# Side-chain swaps in a nanobody against a HicA family toxin

The starting design was a nanobody (VHH) with no reliably predicted position on its target, a HicA family addiction module toxin from the Parcubacteria group. All structures and outcomes here were computed rather than measured, and real binding may differ.

Target sequence, possibly a single domain: MPKLPAVKPRDFIRVVIKLGFFRHHKSQGSHIAMTHPDGRRVVVAMHAGRDIPKGTLYAMIKDLNISTSEFIDLL

Starting binder: QVQLVESGGGLVQAGGSLRLSCAASGFISRITTMGWYRQAPGKEREFVAAIIVAISRTYYADSVKGRFTISRDNAKNTVYLQMNSLKPEDTAVYYCAVQALESPDSIYAIIYWGQGTQVTVSS

Predicted starting complex, target first:
């Protein structure tokens, strides 16, 4: 199982966009809500300069229904 | 800007097949997702199928799984929708849709739409 690198919220959002999720330009404050056409939703907390805690990141990737290696390939 | 050119729509009898094409040009290096939506008269535009450019992973609406296949040309700028076992309820205007990053490092994306191509399935 490949080890996850440090990932910031901005990096996670770019991966999610590559997976087909979208957002409105005027998202709420520190939380960005995104929706996939297949009905999946994700919310990302935007705490500038801070990496997503590894446990949280692992759970977020699992909720995307992709493998860790697929996530890393999209970084 | 991304420009989209759709083709392949038409009239077909139930049980038949059609293949839609959508060629993308312009700033194509930022394209993340290519796909198809459709809109029947009096209904909202609905998702049909998409392909993730970076990993070639495909997604389908439940109503078309097993009947429609999305694919992308090896030259990378054209997406196809093979529609088999067509039903009257598949009648709609089909739109090519492309999602692209606003800039290389952006967390914003723009969705570009084709003009649409009519697909009519007669019983």
């Amino acid at each position: 199982m490949p080890k996850l690198p440090a990932v910031k919220p901005r990096d996670f959002i770019r991966v999610v966009i590559k997976l087909g999720f979208f957002r409105h330009h005027k998202s709420q404050g520190s939380h960005i809500a995104m929706t996939h056409p297949d009905g999946r939703r994700v919310v990302v907390a935007m705490h500038a300069g801070r990496d997503i805690p590894k446990g949280t990141l692992y759970a977020m990737i699992k909720d995307l229904n992709i493998s860790t290696s697929e996530f890393i390939d999209l970084l | 800007q991304v420009q989209l050119v759709e083709s392949g729509g038409g009239l077909v009898q139930a049980g038949g097949s059609l293949r839609l094409s959508c060629a993308a040009s312009g700033f194509i290096s930022r394209i993340t997702t290519m796909g198809w939506y459709r809109q029947a008269p009096g209904k909202e535009r609905e998702f049909v199928a998409a392909i993730i450019v970076a990993i070639s992973r495909t997604y389908y609406a439940d109503s078309v799984k097993g009947r429609f296949t999305i694919s992308r040309d090896n030259a990378k700028n054209t997406v196809y929708l093979q529609m088999n076992s067509l039903k009257p309820e598949d009648t709609a205007v089909y739109y090519c849709a492309v999602q692209a990053l606003e800039s290389p490092d952006s967390i914003y994306a723009i969705i570009y739409w084709g003009q649409g191509t009519q697909v009519t399935v007669s019983s």

Each design made one swap in the parent sequence, the best binder up to that point. Numbering runs sequentially along each chain, without an antibody scheme.

## I to L at position 52

Swapping I to L at position 52, in CDR2, gave stronger predicted binding than the start. The binder now had a defined pose, with its L52 against target L19, a natural hydrophobic pairing. Why isoleucine had not managed this was unclear. The swap was carried forward.

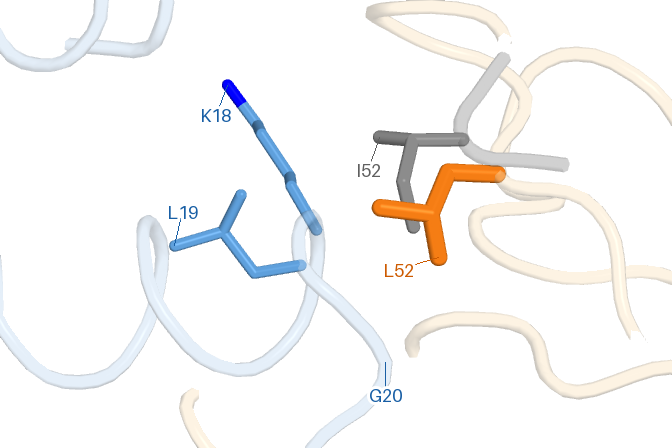
I to L at binder position 52, with the old side chain gray, the new one orange, and target K18, L19 and G20 blue. Here and below, any dashes link polar atoms that lie close in one sampled model; some don't hold up in repeat predictions, and the text doesn't count them.

## S to T at position 106

Taken on its own, S to T at position 106, in CDR3, appeared to disfavor binding in the model. Serine had only grazed target R14, yet with threonine the pose became uncertain. Perhaps the loop had little room for an extra methyl group. Serine stayed.

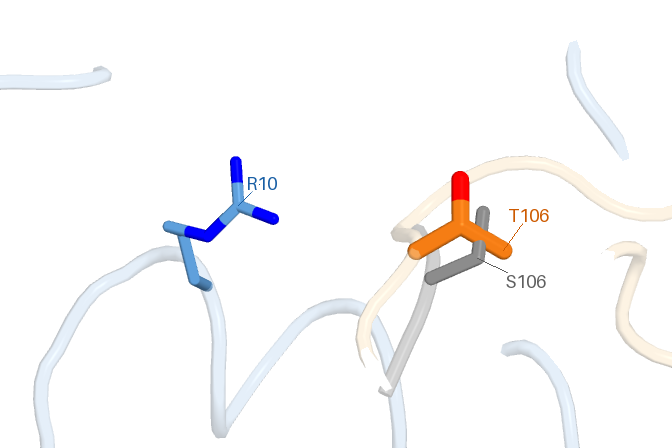
S to T at position 106, with target R10.

## L to I at position 101

Predicted binding after L to I at position 101, in CDR3, was worse than the parent's. Leucine had rested on target I17, whereas isoleucine left no dependable pose. The two are isomers, so shape probably mattered more than hydrophobicity. The swap was dropped.

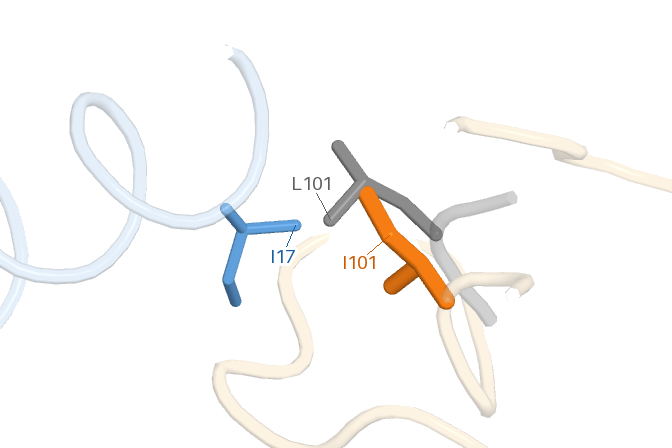
L to I at position 101, with target I17.

## L to F at position 52

The binder was next changed by L to F at position 52, and the prediction was impaired binding. Leucine's packing on target L19 gave way to an uncertain placement of the whole binder, suggesting that the ring was too bulky here. Leucine remained.

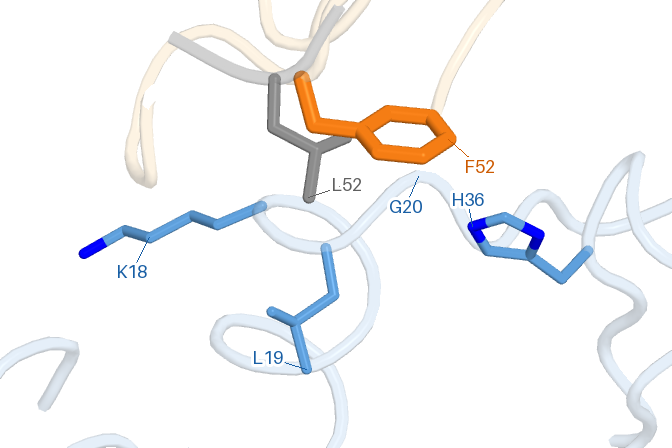
L to F at position 52, with target K18, L19, G20 and H36.

## I to N at position 107

With I to N at position 107, in CDR3, predicted binding weakened. Isoleucine had covered target R10 and I13, while asparagine kept only I13, although binder Y108 picked up target H25. An amide likely suited this helix face less well than a hydrocarbon. Isoleucine was retained.

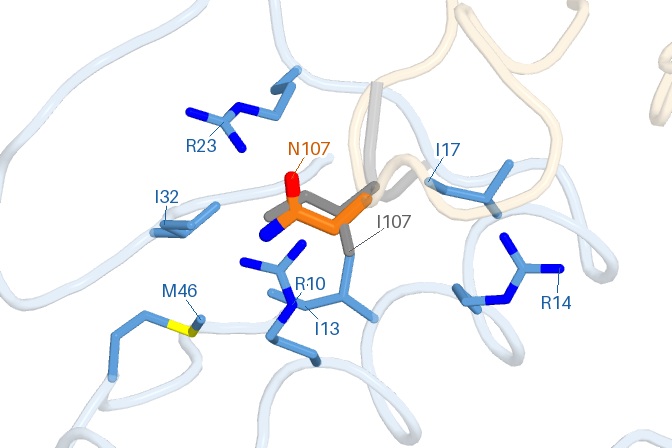
I to N at position 107, with target residues including R10 and I13.

## Y to R at position 108

Against the parent, Y to R at position 108, in CDR3, was predicted to bind more strongly. Tyrosine had packed on target R23, which the new arginine only brushed. The contacts did not explain the gain, especially as both arginines are positive. This became the parent sequence.

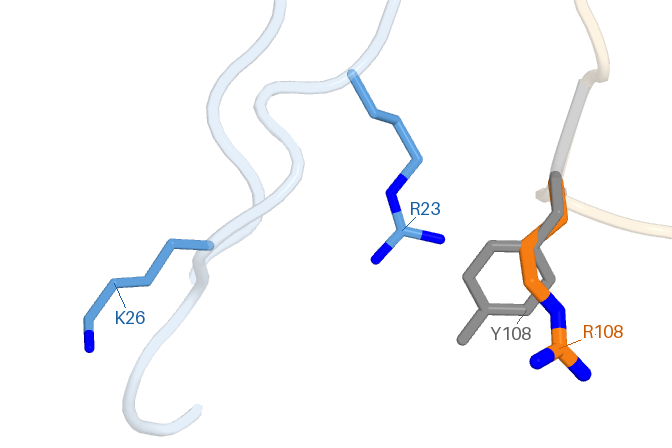
Y to R at position 108, with target R23 and K26.

## L to F at position 101

By itself, L to F at position 101 appeared to favor binding greatly in the model. Leucine had packed only on target I17, but phenylalanine spanned R14, I17 and K18. The backbone hydrogen bond from binder D105 to target R14 was replaced by bonds from binder P104 and S106.

Arginine and lysine have long hydrocarbon stems, and beside I17 these probably formed a shelf that a broad ring covered better than leucine or isoleucine could. The swap was carried forward.

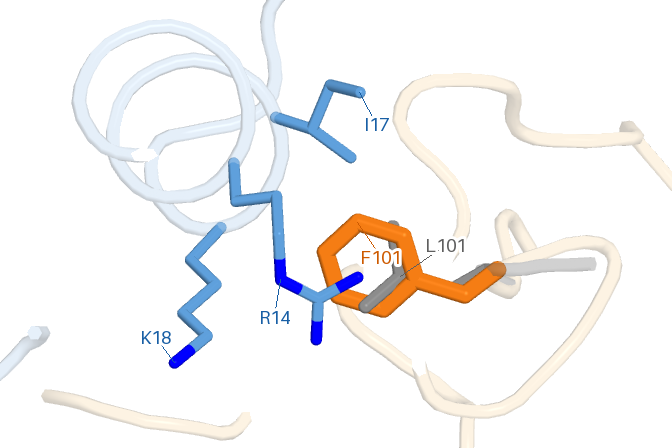
L to F at position 101, with target R14, I17 and K18.

## R to F at position 57

Modelled binding after R to F at position 57, in CDR2, was on par with the parent's. Arginine had made a salt bridge with target E70 and a hydrogen bond to the backbone of target N65. Phenylalanine made no lasting contact, though binder Y59 gained packing on target P37. Those polar links thus seemed dispensable, but without a gain the parent stood.

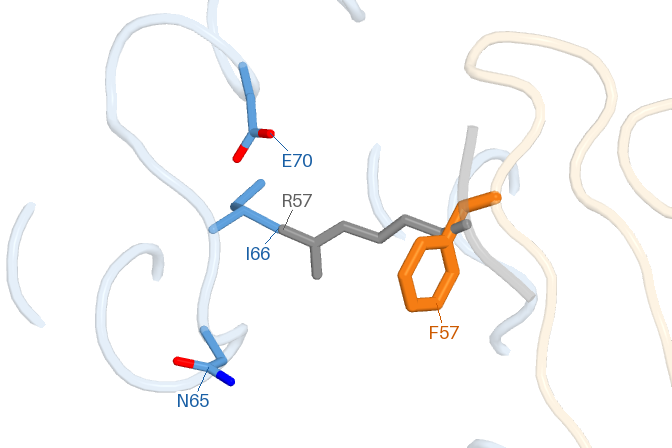
R to F at position 57, with target N65, I66 and E70.

## S to R at position 106

Changing S to R at position 106 impaired predicted binding. Serine's backbone hydrogen bond to target R14 became a packing contact, the new positive charge lay near target K18, and binder P104 also lost its bond to R14. Repulsion may have contributed, but since neutral threonine had also fared worse, size was the likelier common factor. Serine stayed.

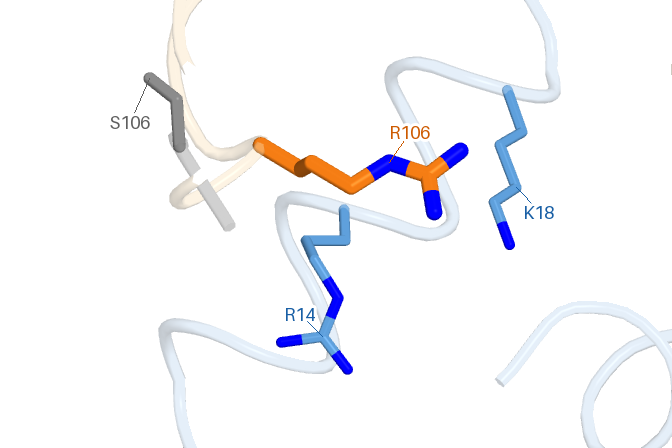
S to R at position 106, with target R14 and K18.

## Q to L at position 99

With Q to L at position 99, in CDR3, predicted binding held steady. Glutamine had hydrogen-bonded to the backbone of target I17 and F21. Leucine instead packed on target G20 and F22, while binder T32 took up a bond to the I17 backbone. The exchange apparently balanced out, and glutamine was kept.

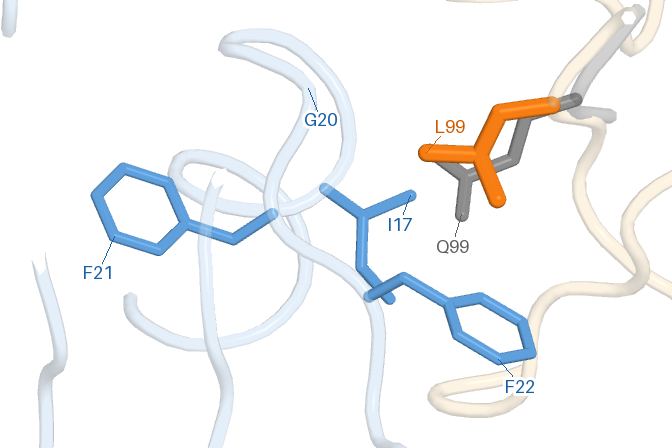
Q to L at position 99, with target I17, G20, F21 and F22.

## T to K at position 32

Relative to the parent, T to K at position 32, in CDR1, gave far weaker predicted binding. Threonine had sat against target I17 and K18, while lysine touched only K18. Losing the hydrophobic contact and setting one lysine against another plausibly both hurt. The swap was discarded.

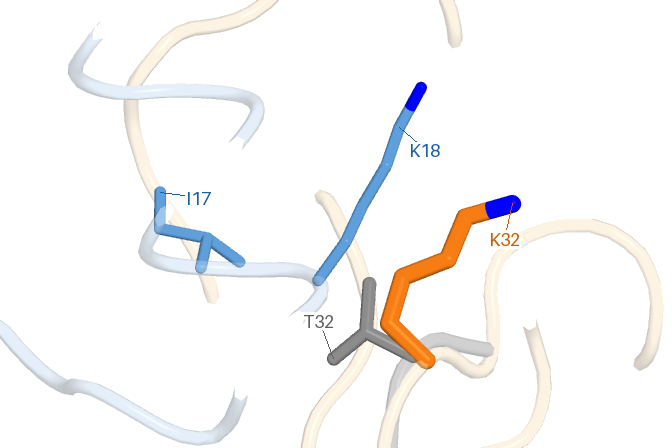
T to K at position 32, with target I17 and K18.

## P to Q at position 104

In isolation, P to Q at position 104, in CDR3, appeared neutral for modelled binding. Both residues hydrogen-bonded to target R14 through their own backbone, which probably made the side chain secondary. Proline remained.

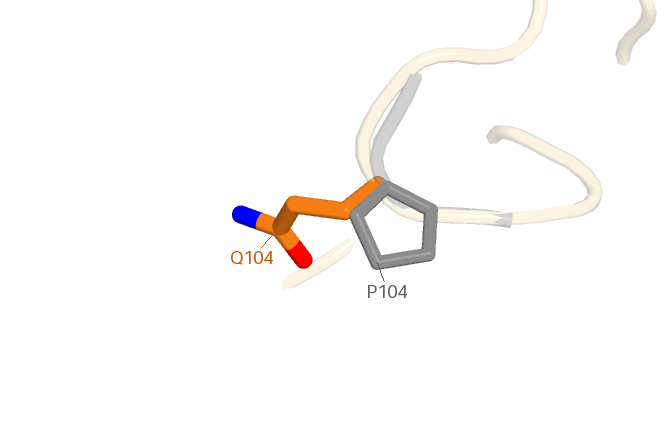
P to Q at position 104, with no target residue near enough to draw.

## I to V at position 107

Predicted binding after I to V at position 107 matched the parent's. Valine gave up isoleucine's contact with target I13 but kept R10, the reverse of asparagine. Nonpolar packing on R10 may therefore have been what counted. The parent was unchanged.

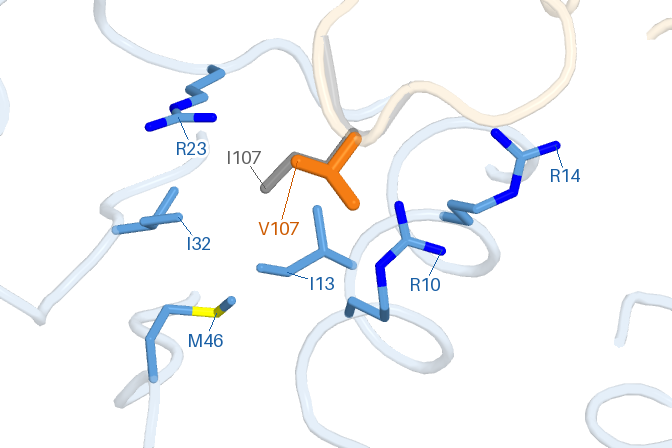
I to V at position 107, with target residues including R10 and I13.

## T to I at position 33

The swap of T to I at position 33, in CDR1, impaired predicted binding. Threonine had lightly touched target I17 and G20, and isoleucine grazed only G20. Farther off, binder F47 lost target P37, binder R57 lost its salt bridge to target E70, and binder Q99 lost its bond to target F21. The larger side chain may have shifted the whole binder. Threonine stayed.

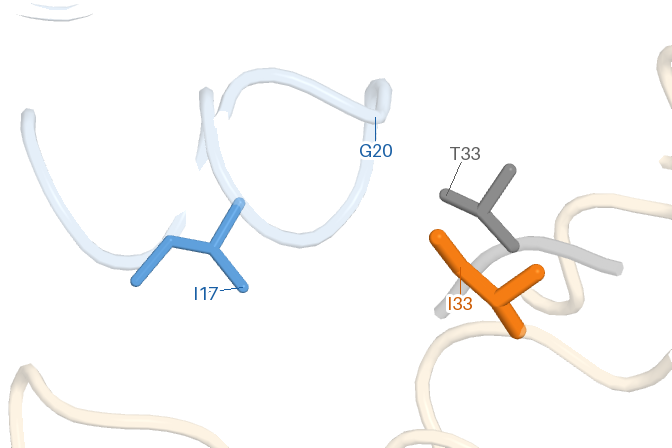
T to I at position 33, with target I17 and G20.

## L to T at position 52

With L to T at position 52, computed binding was essentially unchanged. Threonine packed on target L19 as leucine had, so a smaller residue seemed sufficient, at least in this later parent. Leucine was retained.

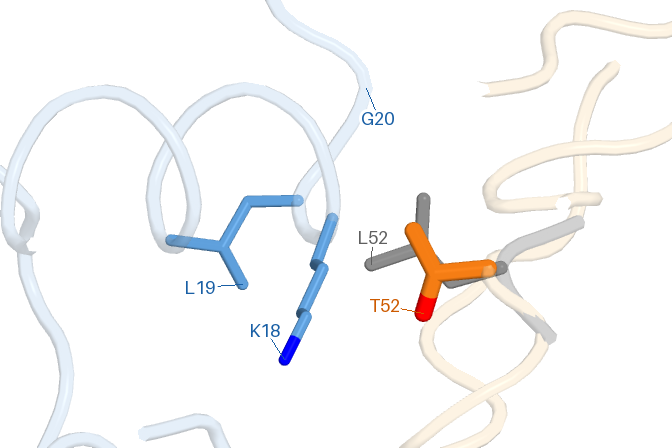
L to T at position 52, with target K18, L19 and G20.

## D to S at position 105

Compared with the parent, D to S at position 105, in CDR3, was predicted to be equivalent. The binder's backbone hydrogen bond to target R10 persisted, and the negative charge seemed to add little despite the basic surroundings. Aspartate stayed.

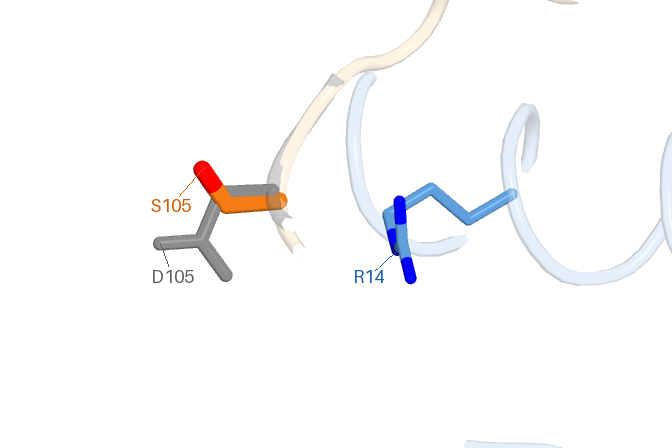
D to S at position 105, with target R14.

## Y to F at position 59

On its own, Y to F at position 59, in CDR2, appeared to leave modelled binding unchanged. Either ring packed on target H36, suggesting that the hydroxyl was unnecessary. Tyrosine remained.

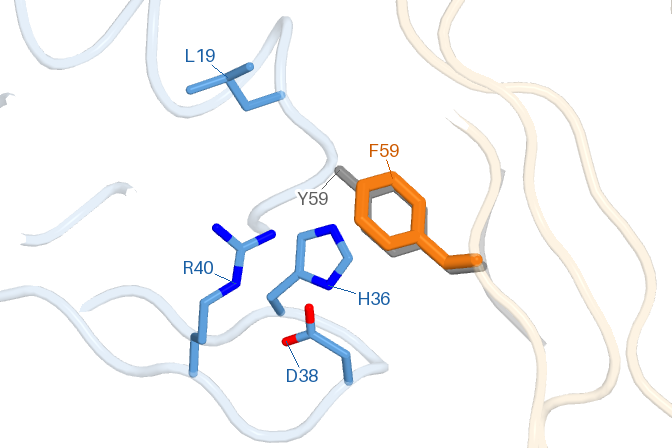
Y to F at position 59, with target L19, H36, D38 and R40.

## The best design and what the target wants

The best design combined I to L at position 52, Y to R at position 108 and L to F at position 101. Its predicted binding was far better than the start's, although confidence in the interface was only moderate.

Final binder: QVQLVESGGGLVQAGGSLRLSCAASGFISRITTMGWYRQAPGKEREFVAAILVAISRTYYADSVKGRFTISRDNAKNTVYLQMNSLKPEDTAVYYCAVQAFESPDSIRAIIYWGQGTQVTVSS

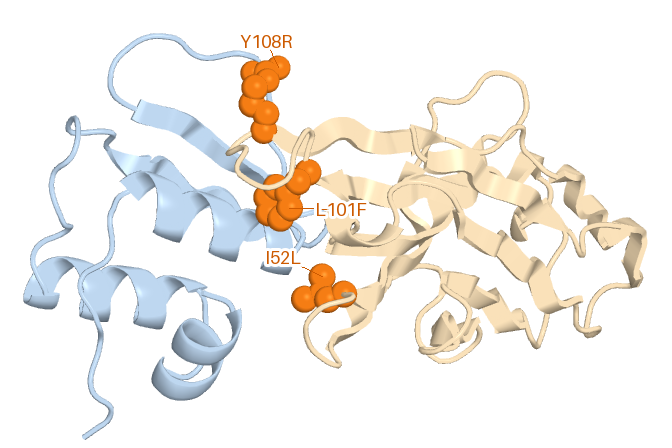
The final complex, with the target pale blue, the binder pale orange and the changed side chains as orange spheres.

The predictions favored covering the target helix from R10 to L19. Binder position 101 did best with an aromatic ring across target R14, I17 and K18, and position 107 with a nonpolar side chain on target R10. Binder residues 104 to 106 bonded to the helix's arginines through their backbone, with latitude at 104 and 105 but a preference for small serine at 106. Threonine was favored at binder positions 32 and 33, leucine or threonine at 52, and arginine over tyrosine at 108, for no evident reason.

Around this core, binder F47, I55 and Y59 packed on target P37, L74 and H36 respectively, while the polar contacts of binder R57 and Q99 appeared replaceable. The predictions argued against positive charge beside target K18, extra bulk at binder positions 33, 52 and 106, asparagine at 107, and isoleucine at 52 or 101.